A phenylalanine on one of the target's strands, with arginines close by, is the most distinctive residue of this site, offering an aromatic surface amid positive charge. The target is a MarR family transcriptional regulator from Pseudomonadota, and the binder is a helical minibinder of 64 residues. Every structure and binding effect here is computed, judged from a predicted model of the interface rather than measured.

Target sequence: MTDITSDSVAGRRMSRSSAAQSTTNGASRPQPEDGPQTDLVACVELLFFAYRDFTGGPDAVLEEYGFGRAHHRVLHFVHRNPGLRVADLLDILKITKQSLARVLKQLIDKGFIMQRAGNDDRRERRLFVTAKGGRLADKLSIQQIKHIEAALAKAGPGAAEFARRFLFAMITESDRPRVEALVKLASETRA

Starting binder: QNEDEDERYFRLAKIFIKKYFKSEEELRKFLSKKTGMDMSGFTEDELIEIAANYFDIEVDKFFQ

Folding the sequences together gives this model.
């Protein structure tokens, strides 16, 4: 039930929108894939393919435990931020409390995470990875870090700086201060 | 011994952490500073599990 019909009536997603009808049309008829809009669609698709391949190795490791990407994300952020509150994790992951509770229960029951009451509010749970959880988190991270490292090497000098700027600019503006603090704090804790 | 790798790693981490800190009290103080949390409700094994996350490279090298 994909709406291919609207595309066929318009006759072309990018070619008819012909973003190219703008600047590249000065000398000749625009080609269907000319112009900035075509380049940006390529970026959309590259984000999909890059993410697909970036998570493929970790997905295979997680499958051995019956875990998915949600388990990976929870494990990663708790590992990077010992004592993280459940409320903080909800804020980071933007998932429902019910979904997080299910994932946390599985990780706790299988011995990857432990949970303890907070000092000021005993109903506030603080999260820590176990030694077993830390080993799994490191195993997953090594694969992804090597993937990023190899890609940056191929992209050439300065790629890391521009990639970081680009990725940060993709984050919802209102969330950027929190994300920046989280990334710096977690990096300093591990370094 | 027929330990799996995770049990072996925890046993080695325990040896390293116990040598690195002079006492359980010192370990608790370190973790309270790192987490911002009162660690008095944690068992020694739990403290070691948390502390190992700050020394994972050192633990590995200690036993190579």
């Amino acid at each position: 039930m994909t709406d291919i019909t609207s595309d066929s009536v318009a006759g072309r997603r990018m070619s008819r929108s012909s973003a190219a009808q703008s600047t590249t049309n000065g000398a000749s008829r625009p080609q269907p894939e000319d112009g900035p809009q075509t380049d940006l669609v390529a970026c959309v698709e590259l984000l999909f393919f890059a993410y697909r391949d970036f998570t493929g190795g970790p997905d295979a490791v997680l499958e051995e435990y019956g875990f998915g990407r949600a388990h990976h994300r929870v494990l990663h952020f708790v590992h990077r931020n010992p004592g993280l509150r459940v409320a903080d994790l909800l804020d980071i992951l933007k998932i429902t409390k019910q979904s997080l509770a299910r994932v946390l229960k599985q990780l706790i029951d299988k011995g990857f995470i432990m949970q303890r009451a907070g000092n000021d509010d005993r109903r506030e749970r603080r999260l820590f990875v176990t030694a077993k959880g830390g080993r799994l988190a490191d195993k997953l991270s090594i694969q992804q870090i090597k993937h990023i490292e190899a890609a940056l090497a191929k992209a050439g000098p300065g790629a890391a700086e521009f990639a970081r700027r680009f990725l940060f600019a993709m984050i919802t503006e209102s969330d950027r201060p929190r994300v920046e603090a989280l990334v710096k704090l977690a990096s300093e804790t591990r370094a | 011994q027929n330990e799996d790798e995770d049990e072996r790693y925890f046993r080695l981490a325990k040896i390293f952490i116990k040598k690195y800190f002079k006492s359980e009290e010192e370990l608790r103080k370190f973790l309270s500073k790192k987490t911002g949390m009162d660690m008095s409700g944690f068992t020694e094994d739990e403290l070691i599990e948390i502390a190992a996350n700050y020394f994972d490279i050192e633990v590995d090298k200690f036993f190579q």

Each round modifies the template, meaning the best design so far.

## Round 1: Glu49→Ala and Asn53→Asp

Both changes are in the binder's third helix. Glu49 lies against target Thr130 and hydrogen-bonds to the Ala131 backbone, while Asn53 touches target His79 and hydrogen-bonds to the Val129 backbone. With the template as the baseline, the pair lowers predicted affinity.

The variant cannot be placed reliably on the target. Alanine has no side-chain hydrogen bond to offer and aspartate lacks asparagine's donor group, so either could be responsible.

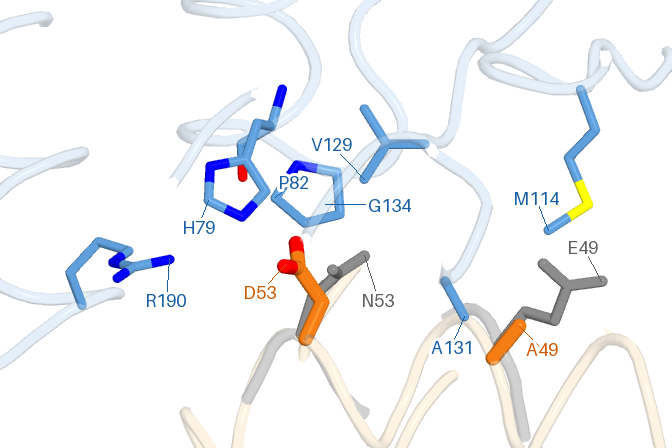
Asn53→Asp and Glu49→Ala overlaid on the earlier pose near target His79, Val129 and Ala131, with old side chains gray, new ones orange and target residues blue. Throughout, dashed lines are the polar contacts of just the one model drawn; the discussion ignores those that don't recur across predictions.

## Round 2: Tyr9→Glu

Tyr9, in the binder's first helix, rests against target Arg135. For the Tyr9→Glu variant, predicted affinity relative to the template falls.

No dependable pose emerges. An acid beside an arginine looks attractive on paper, but the ring's broad surface probably gives support that glutamate cannot replace.

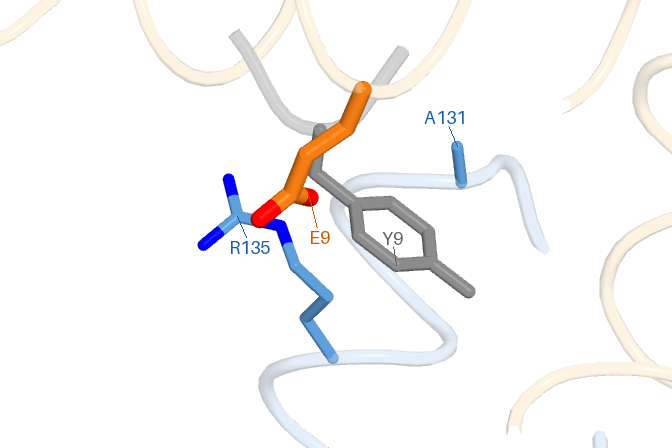
Tyr9→Glu with target Ala131 and Arg135.

## Round 3: Asn53→Leu

This time binder Asn53, which meets target His79 and the Val129 backbone, changes alone. The variant is predicted to bind less tightly than the template.

Its placement is uncertain. Leucine is similar in size but cannot hydrogen-bond through its side chain, which suggests that the amide matters here.

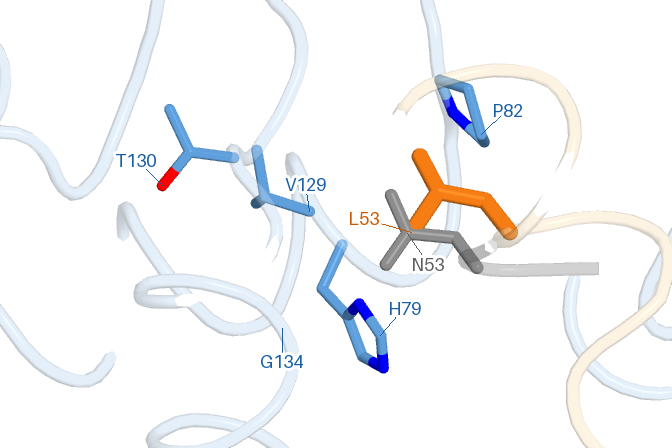
Asn53→Leu with target His79, Pro82 and Val129.

## Round 4: Phe42→Tyr and Glu49→Ala

Binder Phe42 sits in a loop against target Arg116 and Phe128, and Glu49 contacts Thr130 and the Ala131 backbone. Taken against the template, these changes reduce predicted affinity.

Again the model settles on no convincing arrangement. Glu49→Ala is shared with round 1, making it a suspect, but the added hydroxyl at 42 could also contribute.

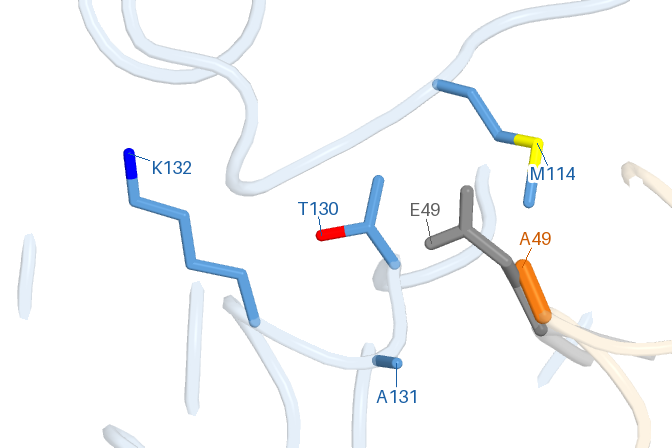
Glu49→Ala overlaid on the earlier pose near target Met114, Thr130 and Ala131.

## Round 5: Glu46→Arg

Glu46, in the binder's third helix, touches target Met114 and forms a salt bridge with Arg116. With the charge reversed, computed affinity drops below the template's.

There is no trustworthy pose to inspect, but the likely cause is that an attraction to Arg116 becomes a repulsion.

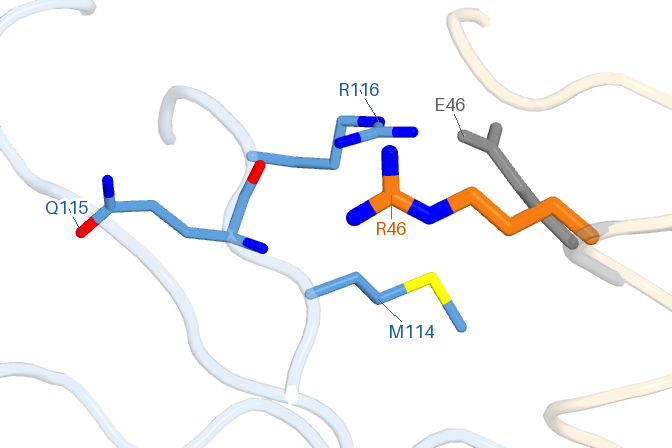
Glu46→Arg overlaid on the earlier pose near target Met114 and Arg116.

## Round 6: Ile50→Leu

Binder Ile50, one helical turn along, nestles against target Met114 and Phe128. The Ile50→Leu variant is expected to bind about as tightly as the template.

Leucine keeps both partners, and binder Thr35 picks up a contact with Phe128. This hydrophobic patch seems to accept either branching pattern. The template keeps isoleucine.

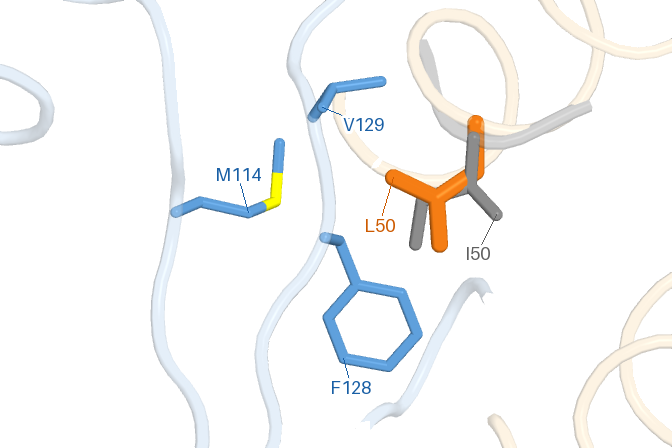
Ile50→Leu with target Met114 and Phe128.

## Round 7: Glu49→Gln

Binder Glu49, beside target Thr130 and bonded to the Ala131 backbone, now becomes its amide counterpart. Compared with the template, the change raises predicted affinity.

Gln49 keeps both interactions and also reaches Met114. Elsewhere, binder Thr35 gains Phe128 and Tyr54 loses Pro82. A neutral amide may sit more comfortably by methionine than a carboxylate does, while preserving the hydrogen bond that alanine cannot make. Gln49 joins the template.

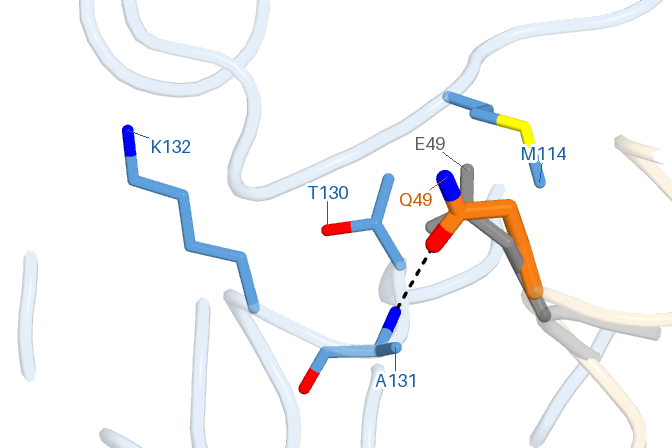
Glu49→Gln with target Met114, Thr130 and Ala131.

## Round 8: Asp60→Glu

Asp60, in the binder's fourth helix, has no consistent target contact. For this variant, predicted affinity stays level with the template's.

The longer acid only grazes target Arg135, and the Thr35–Phe128 and Gln49–Met114 contacts drop out. The position is probably too peripheral to matter much, and Asp60 stays.

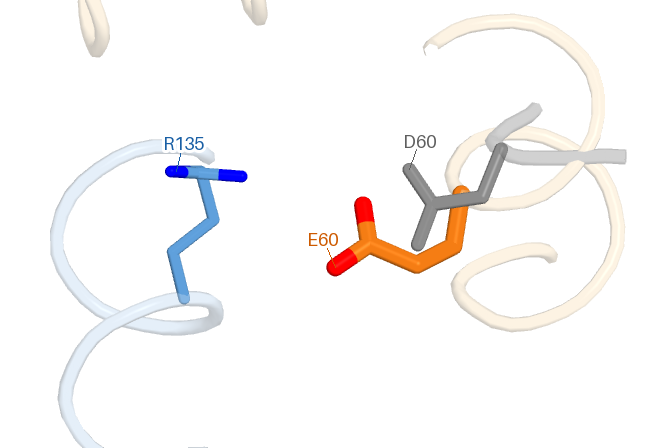
Asp60→Glu with target Arg135.

## Round 9: Ala52→Ser

Ala52, in the binder's third helix, just brushes target Ala131. The serine variant is predicted to bind more tightly than the template.

Ser52 makes the same faint contact. An unfavorable approach between binder Asp56 and target Asp138 disappears, which may help, but the local contacts do not explain the gain. Ser52 is carried forward.

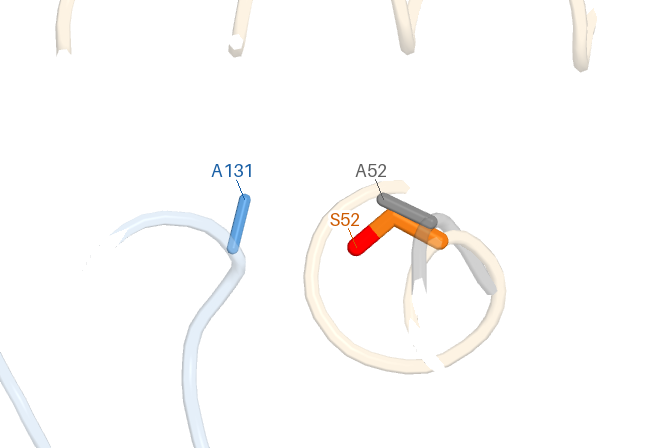
Ala52→Ser with target Ala131.

## Round 10: Met37→Glu

Met37 lies in the binder loop after the second helix, against target Arg126 and Phe128. Relative to the template, Met37→Glu increases computed affinity.

Glu37 still touches Phe128, adds Gly83, and forms salt bridges with both Arg85 and Arg126. Its neighbors adjust: binder Asp38 trades a backbone hydrogen bond with Asn119 for one with Arg126, Met39 meets Phe128, and Thr35 meets Pro82. Glutamate probably suits this spot because its carbon stem can lie along the ring while its tip pairs with the arginines. It enters the template.

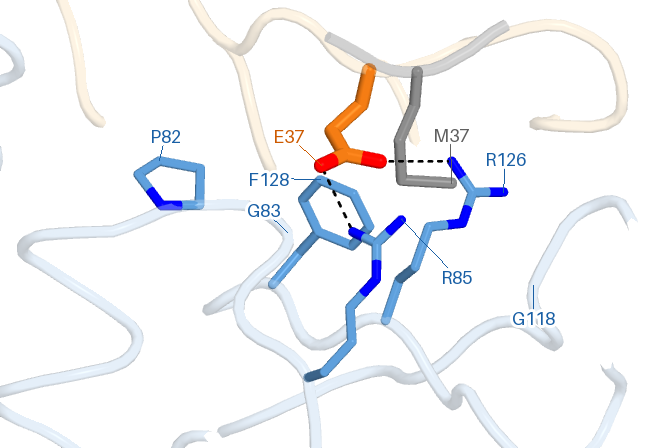
Met37→Glu with target Gly83, Arg85, Arg126 and Phe128.

## Round 11: Tyr9→Phe and Glu37→Ala

Binder Tyr9 now contacts target Ala131 and Arg135, while Glu37 touches Gly83 and Phe128 and bridges Arg85 and Arg126. For the double variant, predicted affinity declines from the template's.

Phe9 retains both partners, but Ala37 keeps only Phe128. Binder Asp38 loses its bond to Arg126, Thr35 gains Phe128, and Asp56 again approaches target Asp138. The missing salt bridges are the likeliest explanation, though the tyrosine's hydroxyl is not tested separately.

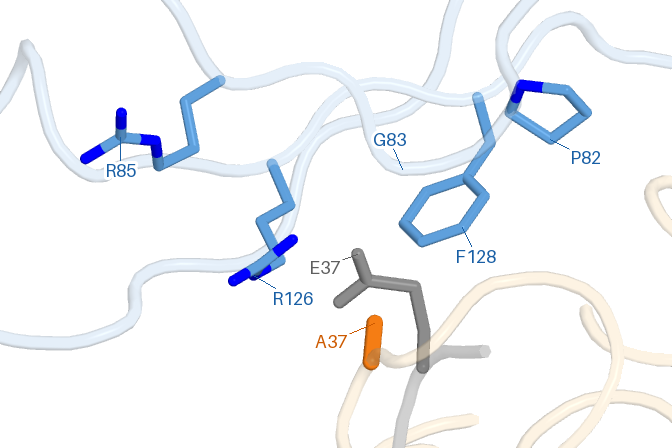
Glu37→Ala with target Arg85, Arg126 and Phe128.

## Round 12: Asp56→Ser

Asp56, in the loop after the binder's third helix, has no lasting target contact in the template. Serine there is modelled as binding about equally well.

Ser56 skims target Asp138. With the two acids already apart, there is presumably little repulsion left to relieve. The change is not kept.

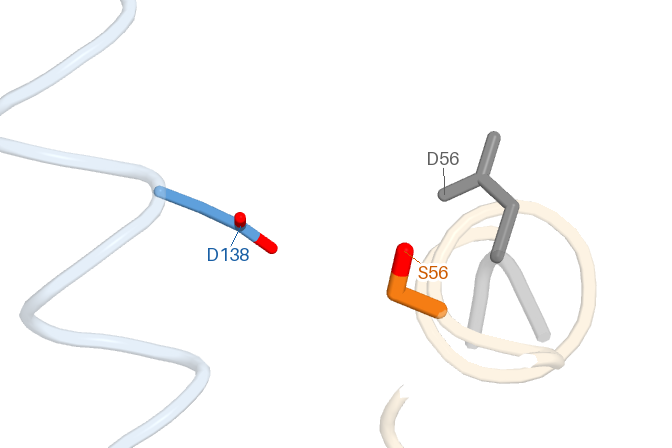
Asp56→Ser with target Asp138.

## Round 13: Asp4→Thr and Met39→Phe

Binder Asp4, near the N-terminus, makes no regular target contact, and loop residue Met39 leans on target Phe128. Against the template baseline, the pair raises predicted affinity.

Thr4 remains off the interface, and Phe39 keeps the Phe128 contact. A rigid ring may fit that aromatic surface better than flexible methionine, but an indirect effect of Thr4 cannot be excluded. Both go into the template.

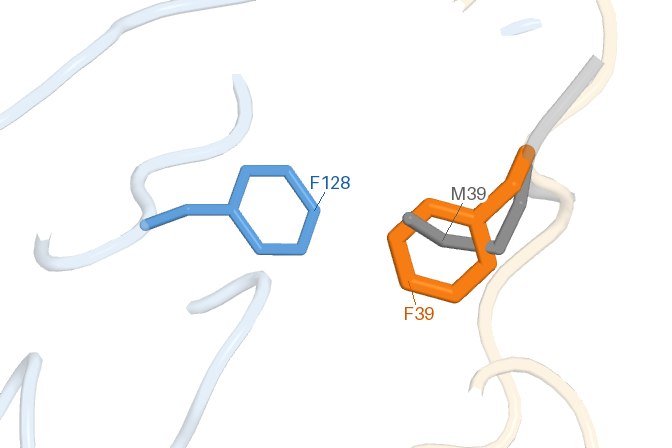
Met39→Phe with target Phe128.

## Round 14: Asn2→Glu and Asp56→Ser

Neither of these binder loop residues consistently touches the target. For this variant, expected affinity holds at the template's level.

Glu2 finds no partner, and Ser56 again only brushes Asp138, consistent with both lying outside the main interface. Neither is adopted.

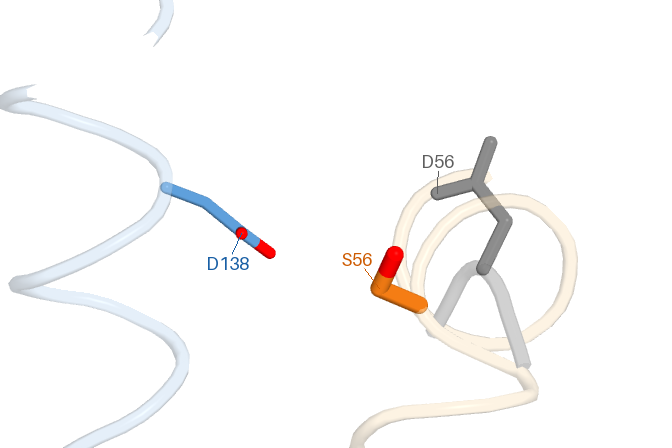
Asp56→Ser with target Asp138.

## Round 15: Glu37→Asp and Asp38→Asn

Binder Glu37 contacts target Gly83 and Phe128 and pairs with Arg85 and Arg126. Asp38 rests on Asn119 and makes a backbone hydrogen bond with Arg126. This variant is predicted to bind less tightly than the template.

Asp37 retains only the Arg126 salt bridge, while Asn38 loses its hydrogen bond and hardly reaches Asn119. Binder Asn53 gains a bond to the Thr130 backbone, and Gln49 loses Met114. Aspartate looks too short to span both arginines, although the change at 38 may share responsibility.

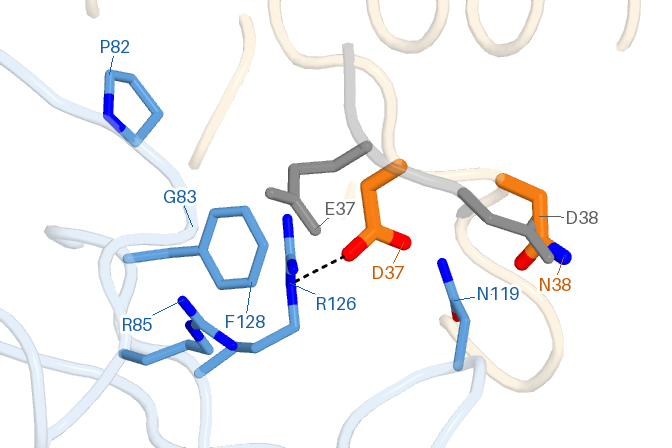
Glu37→Asp and Asp38→Asn with target Arg85, Asn119, Arg126 and Phe128.

## What this target wants

The best design comes from round 13 and carries Asp4→Thr, Met37→Glu, Met39→Phe, Glu49→Gln and Ala52→Ser. It has a confidently modelled interface and is predicted to bind far better than the starting binder.

Final binder: QNETEDERYFRLAKIFIKKYFKSEEELRKFLSKKTGEDFSGFTEDELIQIASNYFDIEVDKFFQ

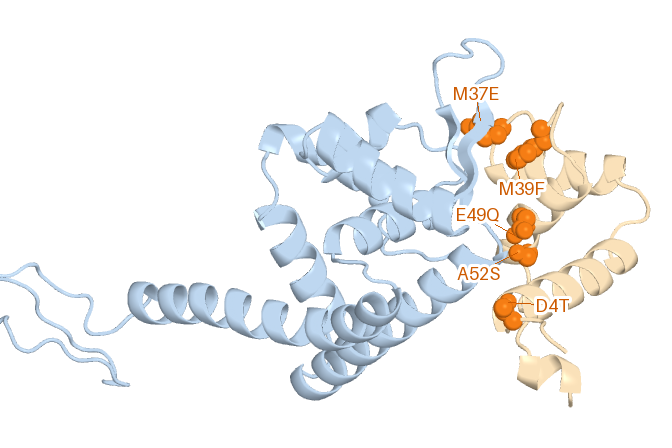
The whole final complex, with the target pale blue, the binder pale orange and side chains that differ from the start shown as orange spheres.

The predictions favor hydrophobic cover for target Phe128, supplied by binder Phe39, Phe42 and Ile50, with leucine equally acceptable at 50. Around that patch they favor acids that reach the target's arginines: Glu37 for Arg85 and Arg126, and Glu46 for Arg116.

Along target Val129 to Ala131, the preferred binder side chains are neutral amides, Gln49 and Asn53, which hydrogen-bond to the backbone. Serine is favored over alanine at 52, for unclear reasons. Binder Tyr9 provides a ring against target Ala131 and Arg135, while Glu5 and Asp6 pair with Arg135 and Asp6 also with Lys132, though those two acids are never varied.

The predictions argue against arginine at binder position 46, glutamate at 9 and leucine at 53. Shortening 37 or 49 also looks unfavorable, although that evidence comes only from paired changes. The substitutions tried at 2, 56 and 60, away from the main interface, bring no predicted benefit.